A protein surface that mixes oily side chains with acidic ones and exposed backbone asks two things of a binder: cover the nonpolar groups, and give a partner to any polar group that loses its water in the process. This site on a DUF2922 domain-containing protein from Bacillales poses that problem across a strand, a helix and a loop. The binder is a nanobody, and all the structures and binding effects described here are computed, not measured.

The target sequence is: MNKTLELVFITEEGKNASLTVDNPLEPVDPAAVQAAMQVVIDENLFISPSGALTGIKSARVVSRGVEAVELGV

The starting nanobody is: QVQLVESGGGLVQPGGSLRLSCAASGRGSPIENFIGMAWFRQAPGQGLEAVATIGRSLGLKYYADSVKGRFTISRDNSKNTLYLQMNSLRAEDTAVYYCAARRTRSNYFDYWGQGTLVTVSS

The two are predicted to dock like this:
């Protein structure tokens, strides 16, 4: 199962910028995630199309599962 | 001086796939030293659009909404190359694709390739 950590920031233009990390280390530590997001903002490590990142909005782990439906064909 | 050279563009049918490469060379070119790298594109008569970006730390990635789930940005430090895997291509993906790299913490990309054309047409 592939997992992605989705980090949502607020930009200078007041819009959301959704950034991702593939295959995050588990368990995901919320405090570590928040600290990393703040570093990205403070150090200007990432520029979005709607400007620099200025705030933290949310973070979530997104996973996609597939279950085969067995057919009698 | 850093040179970025894109390759892998071409003509492909809708629903098809292409993999773009951006090889970095020259003095100061190890890609692990860039703060970030990105793919931009420009369709005929359109402005420049950021397609995908990858950061040095954390492997942090951004995708434009129009390509999420279809395109994957990656890099291989041992080959000094940035990649864009483009799946489920659509006619609106037709554009010149540019590789760019950001060396400093400024608000702009310092180095740009000359582009590779991707045409999605039946």
């Amino acid at each position: 199962m592939n997992k992605t950590l989705e980090l949502v920031f607020i930009t200078e233009e007041g819009k959301n910028a959704s950034l991702t990390v593939d295959n995050p280390l588990e368990p995901v530590d919320p405090a570590a995630v928040q600290a990393a997001m703040q570093v990205v903002i403070d150090e200007n490590l990432f520029i979005s199309p709607s400007g620099a990142l200025t705030g933290i909005k949310s973070a979530r782990v997104v996973s996609r599962g597939v279950e085969a439906v067995e057919l009698g064909v | 001086q850093v040179q970025l050279v894109e390759s892998g563009g071409g003509l492909v049918q809708p629903g098809g796939s292409l993999r773009l490469s951006c090889a970095a060379s020259g003095r100061g070119s190890p890609i692990e030293n860039f703060i970030g790298m990105a793919w931009f594109r420009q369709a005929p008569g359109q402005g420049l659009e950021a397609v995908a970006t990858i950061g040095r730390s954390l492997g942090l990635k951004y995708y434009a909404d129009s390509v999420k789930g279809r395109f994957t940005i990656s890099r291989d430090n041992s080959k000094n190359t940035l990649y864009l895997q483009m799946n489920s291509l659509r006619a609106e993906d037709t554009a010149v694709y540019y590789c760019a790299a950001r060396r400093t913490r400024s608000n702009y990309f310092d180095y740009w390739g000359q582009g590779t054309l991707v045409t999605v047409s039946s």

Residues are numbered sequentially along each chain, without an antibody numbering scheme. Each step makes one change to the baseline, the best design so far, in one of the nanobody's binding loops: CDR1, CDR2 or CDR3.

What does reversing a charge with R105E do? Arg105, in the binder's CDR3, lies against the target's Glu43 and forms a salt bridge with it, while its backbone hydrogen-bonds to the target's Asn44. The variant ranks worse. It has no reliable modelled pose, but replacing an attraction with two neighboring negative charges is a likely cost.

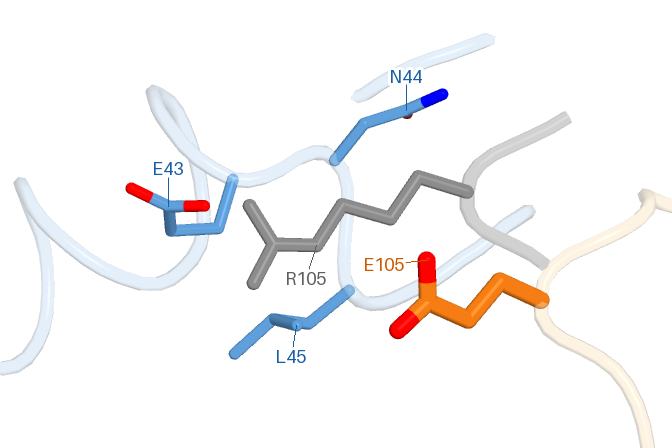
R105E beside target Glu43, Asn44 and Leu45, with the old side chain in gray, the new one in orange and target residues in blue. Dashes in these pictures mark polar contacts in a single prediction; only those that persist from model to model count as bonds in the text.

How does an acid fare in CDR1, with I35E? The binder's Ile35 rests on Leu45 in the target's loop. Predicted affinity decreases. Where the glutamate would sit is uncertain, though a leucine offers nothing to replace the water around a carboxylate.

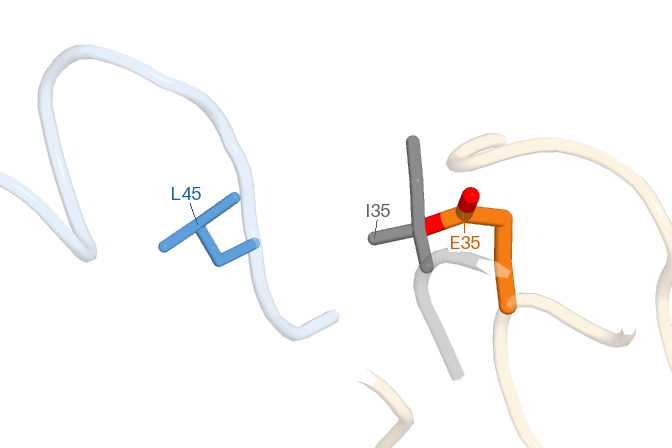
I35E and the target's Leu45.

What happens when G59F puts a ring on CDR2? The binder's Gly59 only grazes Thr20 and Val21 on the target's strand. The calculation disfavors the change. With no dependable structure for the variant, the contacts cannot say why.

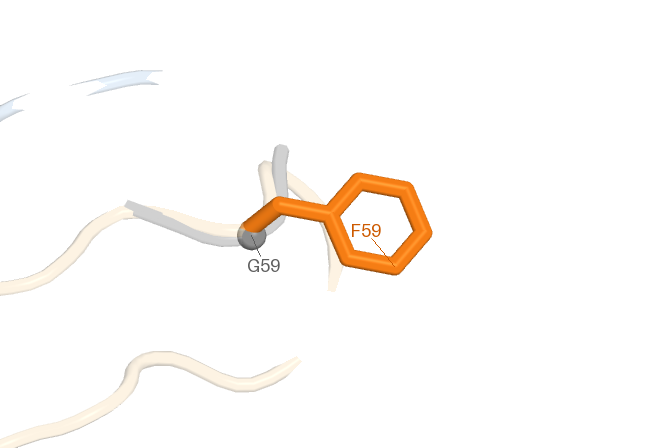
G59F, with no target residue near enough to draw.

Can histidine stand in for lysine, as K61H? Lys61 in CDR2 makes a backbone-to-backbone hydrogen bond with the target's Thr20 and a salt bridge with its Asp22. The modelled interaction gets weaker, and the pose is unresolved. Histidine is shorter and mostly uncharged at neutral pH, so it probably gives up the salt bridge.

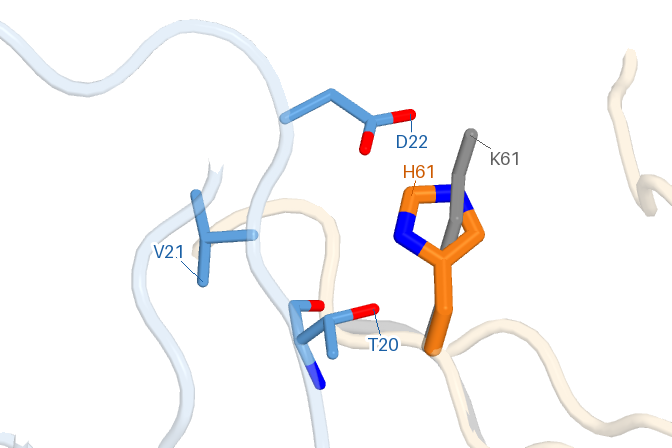
K61H near target Thr20, Val21 and Asp22.

What about trimming one carbon with I35V? This keeps a branched, nonpolar residue where the binder's Ile35 meets the target's Leu45. The change is predicted to be deleterious, and no trustworthy pose emerges. Since valine and glutamate both fall short, the position may need isoleucine's reach as well as its oily character.

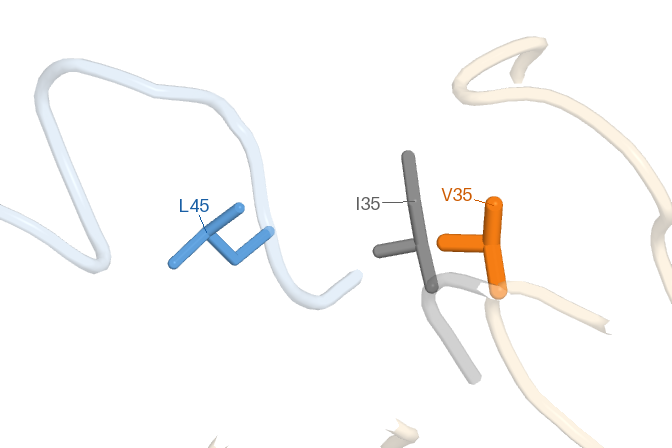
I35V and the target's Leu45.

Does a long, neutral side chain serve in K61M? Methionine approximates the shape of the binder's Lys61 without the charge that pairs with the target's Asp22. This design ranks worse. Its geometry is uncertain, but the result suggests that length alone cannot replace the charge.

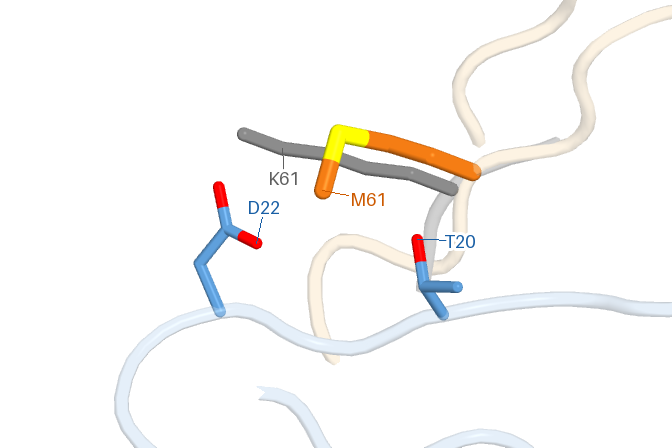
K61M beside target Thr20 and Asp22.

And a small polar one, with K61S? Serine brings a hydroxyl to where the binder's lysine bonds with target Thr20 and Asp22. Predicted affinity decreases, again without a firm pose. All three replacements could in principle keep the backbone hydrogen bond, so the missing positive charge is the simplest shared explanation.

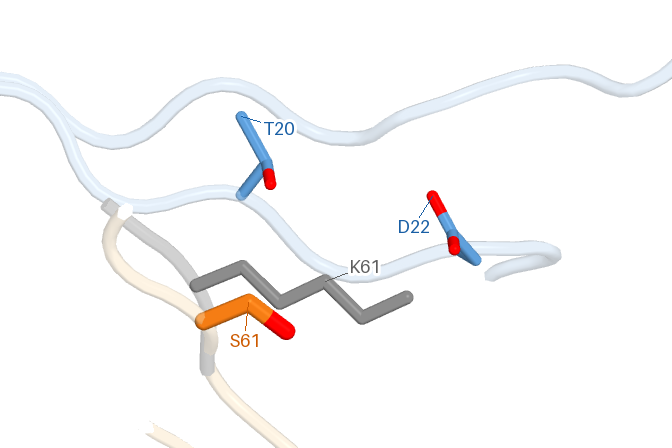
K61S beside target Thr20 and Asp22.

How does R102M play out in CDR3? The binder's Arg102 hydrogen-bonds to the backbone of target Asn44 and Leu45 and leans on Ile47. The change is disfavored by the calculation, which cannot place the variant with confidence. Methionine might still cover the isoleucine, but its side chain cannot donate hydrogen bonds, a plausible reason for the loss.

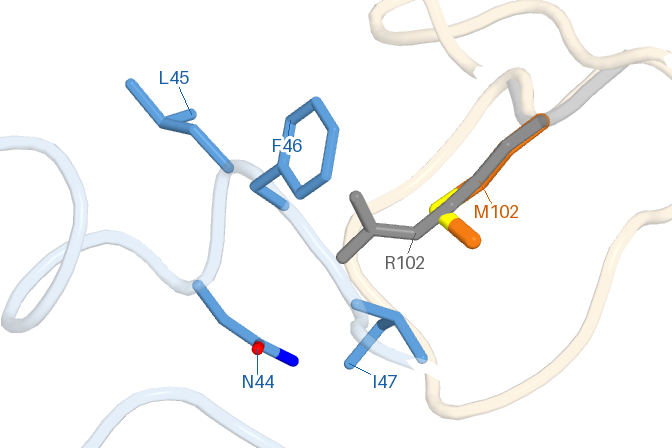
R102M laid onto the earlier design's pose, with target Asn44, Leu45, Phe46 and Ile47.

What if R105G removes a side chain altogether? The binder's Arg105 meets target Glu43 through its side chain and Asn44 through its backbone. The modelled interaction weakens, leaving no clear pose. Because glycine introduces no repelling charge, the two results at this position suggest that arginine itself contributes. The starting design is still the baseline.

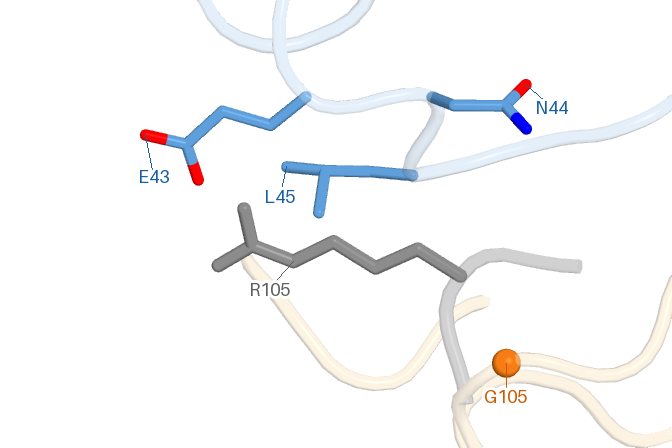
R105G near target Glu43, Asn44 and Leu45.

What comes of swapping a hydroxyl for a ring with S57F? Ser57 in CDR2 has no consistent contact with the target. Predicted affinity increases sharply, and S57F joins the baseline. Phe57 settles against Ala36, Val39 and Val40 on the target's helix and Leu45 on its loop. The gain probably comes from burying a nonpolar patch that serine leaves unused.

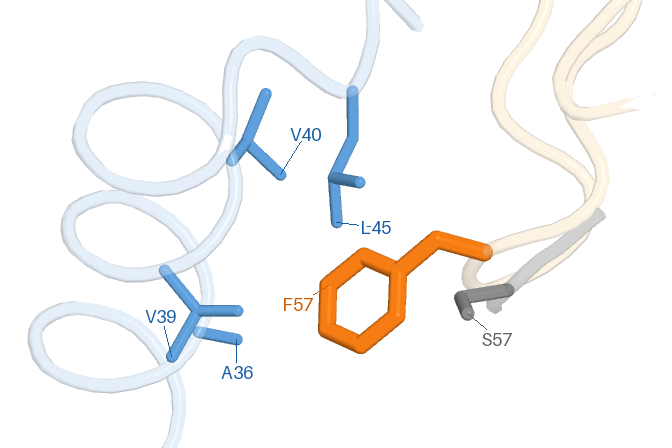
S57F with target Ala36, Val39, Val40 and Leu45.

Does R103V make a difference? Arg103 sits in CDR3 but makes no lasting contact with the target. The variant ranks better, so the change is carried forward. Val103 makes no lasting contact either. Elsewhere, the binder's Ala50 now touches target Pro49, while its Arg102 loses the hydrogen bond to the Leu45 backbone. These shifts do not clearly explain the gain.

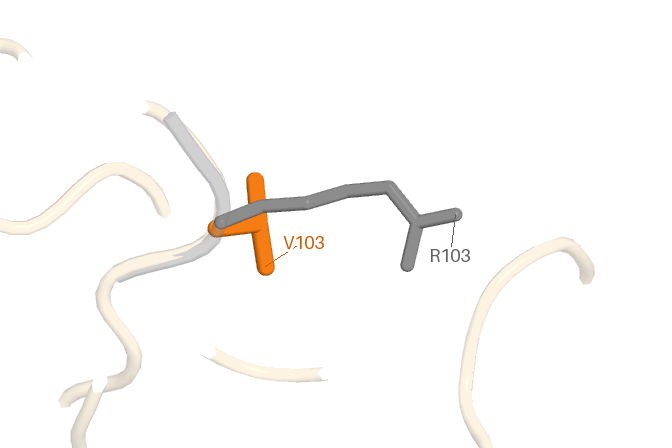
R103V, with no target residue within drawing range.

What is the effect of L58G, next door to the new phenylalanine? The binder's Leu58 only brushes target Val21 and Ala36. The modelled interaction gets much weaker. Gly58 has no stable contact, Phe57 loses target Ala36 and Val39, and Ala50 leaves target Pro49. Leucine may help hold CDR2 in a shape that presents the ring to the helix, which flexible glycine would do poorly.

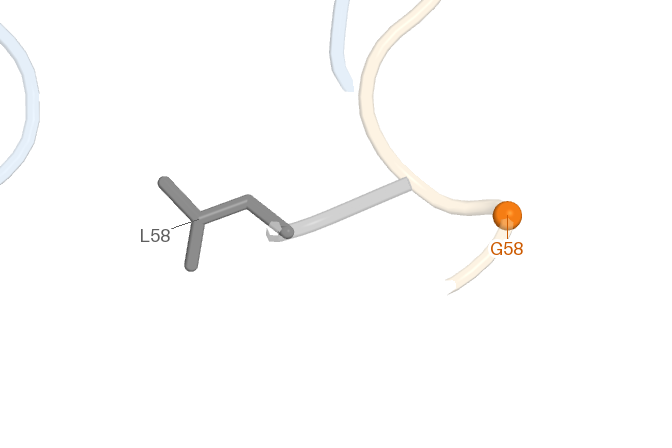
L58G, with the old binder laid onto the new pose and no target residue close enough to show.

How is an added hydroxyl received in F109Y? Phe109 in CDR3 lies against the target's Ile47. The change is predicted to be neutral and is not kept. Tyr109 covers the same residue, although the binder's Ala50 slips off target Pro49. The ring common to both side chains seems to do the work.

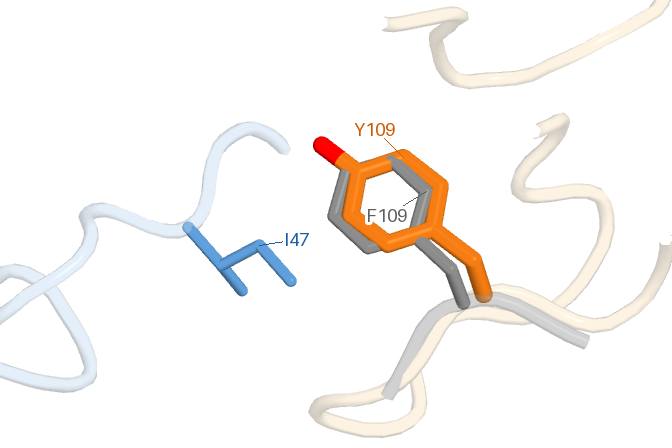
F109Y and the target's Ile47.

What about taking a hydroxyl away with S106A? Ser106 in CDR3 makes only glancing contact with target Asn44 and Ile47. The design ranks about the same, and serine stays. Ala106 still skims Asn44, suggesting that the hydroxyl adds little at this edge of the interface.

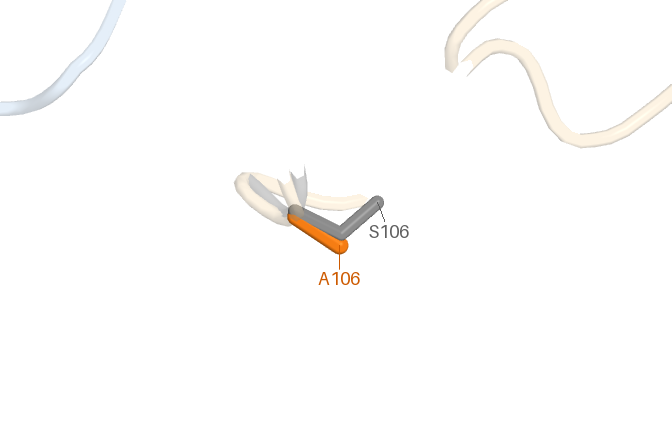
S106A, with no target residue near enough to draw.

How does L60Y alter the fit of CDR2? The binder's Leu60 nestles among target Leu19, Val21, Val40 and Phe46. Predicted affinity is essentially unchanged, so the baseline stands. Tyr60 keeps Leu19 and Phe46 but trades the valines for a hydrogen bond to the target's Leu45 backbone. The binder's Leu58 picks up Val21, Arg102 regains its bond to Leu45, and Ala50 loses Pro49. Gains and losses plausibly cancel.

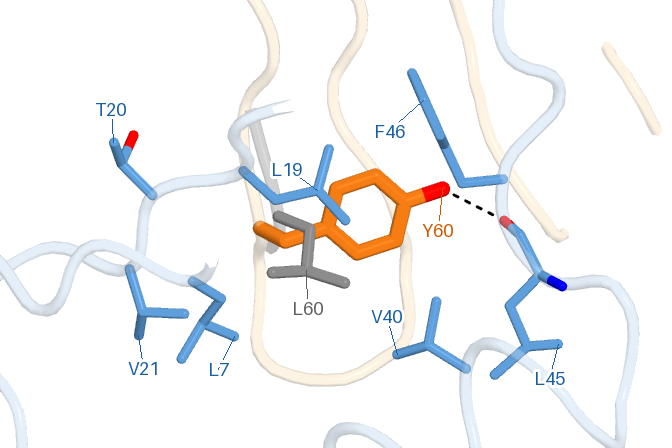
L60Y among target residues including Leu19, Val21, Val40, Leu45 and Phe46.

Can leucine do the ring's job in F57L? The binder's Phe57 spans target Ala36, Val39, Val40 and Leu45. The variant ranks far worse. Leu57 reaches only Leu45, and the contact between binder Ala50 and target Pro49 also goes. Being nonpolar is apparently not enough here, since neither leucine nor serine bridges from the loop to the helix.

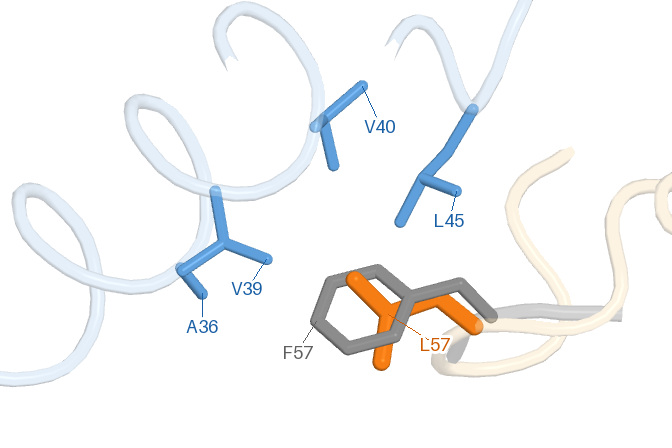
F57L with target Ala36, Val39, Val40 and Leu45.

What does G59L do beside the strand? In the current baseline, the binder's Gly59 just skirts target Thr20. The calculation shows no real preference, and glycine is retained. Leu59 makes the same marginal contact, so its extra carbons seem to find little to cover. Glycine is evidently not essential, and the earlier phenylalanine result may reflect that ring's bulk or the different baseline.

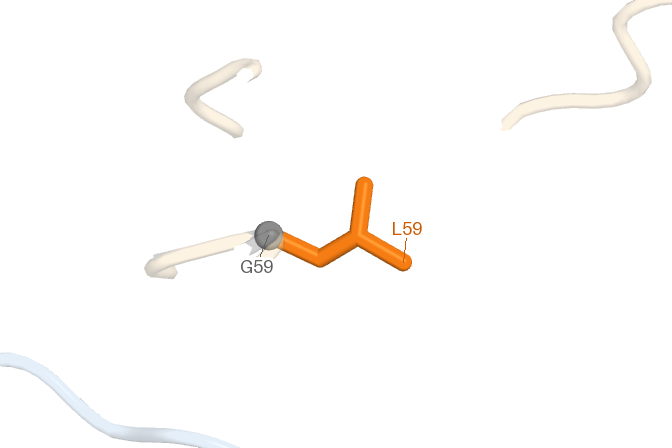
G59L, with no target residue close enough to show.

How does an amide compare with a ring in Y62Q? Tyr62 in CDR2 lies across target Leu19, Phe46 and Pro49. The swap is predicted to be neutral, leaving tyrosine in place. Gln62 still meets Leu19 and Phe46 and adds a hydrogen bond to the target's Ser48, which may offset the lost proline contact.

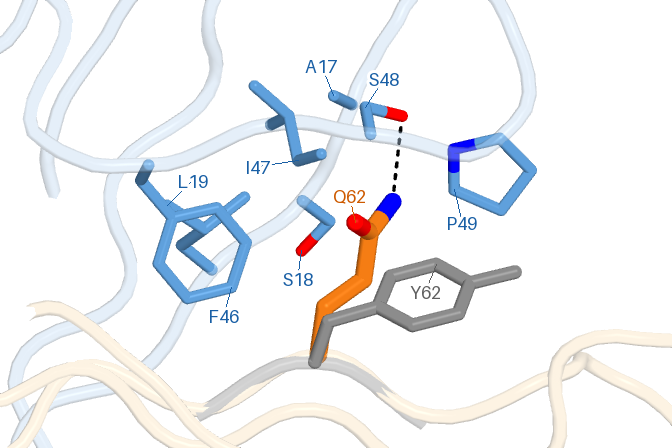
Y62Q near target residues including Leu19, Phe46, Ser48 and Pro49.

What follows when G55L gives another CDR2 glycine a side chain? The binder's Gly55 scarcely reaches the target's Phe46. The modelled interaction gets stronger, and the change enters the baseline. Leu55 presses against target Leu45 and Phe46, and Arg102 recovers its hydrogen bond to the Leu45 backbone. The binder's Leu60 gives up Val40 and Phe46, and Ala50 gives up Pro49, but fuller coverage of the target's loop appears to outweigh those losses.

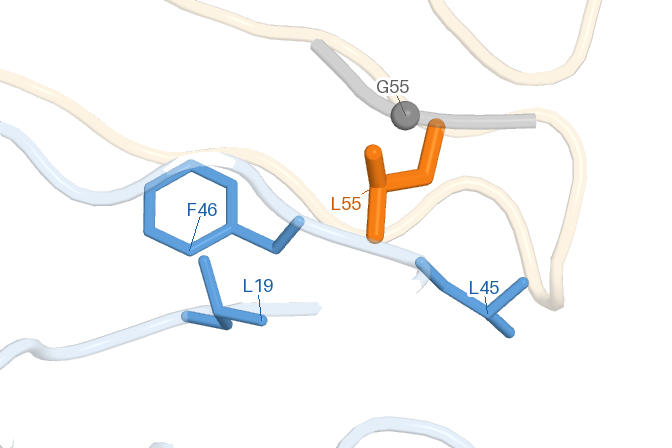
G55L with target Leu19, Leu45 and Phe46.

The best design overall combines S57F, R103V and G55L. It ranks far better than the starting nanobody, and its interface is predicted with confidence.

Its sequence is: QVQLVESGGGLVQPGGSLRLSCAASGRGSPIENFIGMAWFRQAPGQGLEAVATILRFLGLKYYADSVKGRFTISRDNSKNTLYLQMNSLRAEDTAVYYCAARVTRSNYFDYWGQGTLVTVSS

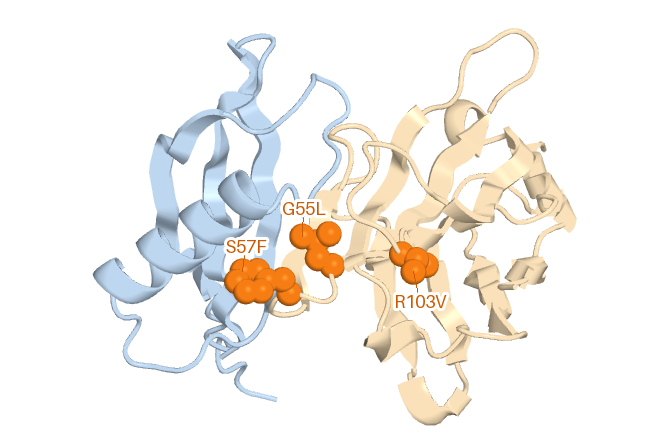
The whole final complex, with the target in pale blue, the binder in pale orange and the side chains that differ from the start as orange spheres.

For this target, the predictions favor a nonpolar core built mainly from CDR2. The clearest preference is for phenylalanine at binder position 57, spanning the target's Ala36, Val39, Val40 and Leu45, with the binder's Leu58 as a likely support. Leucine at 55 and isoleucine at 35 add to the cover over Leu45. The binder's Thr53, Leu55 and Tyr62 meet target Phe46, while Leu60 lies on target Leu7, Leu19 and Val21, and Phe109 on Ile47. There is some latitude: tyrosine at 60 or 109, glutamine at 62, leucine at 59 and alanine at 106 are each predicted to be neutral in the baseline where they are tried.

Around that core, the calculations favor keeping the binder's polar partners: Arg102 for the backbone of the target's loop and Arg105 for Glu43. The binder's Asn107 also hydrogen-bonds to Asn44, though no step tests it. At binder position 61, whose backbone pairs with target Thr20, lysine outranks every alternative tried, although its salt bridge to Asp22 is not seen in the final model. Arginine is not preferred everywhere, as valine ranks better at 103, which has no steady target contact. What the predictions discourage is removing the positive side chains at 61, 102 or 105, shortening or charging Ile35, placing phenylalanine at 59, and cutting back Phe57 or Leu58.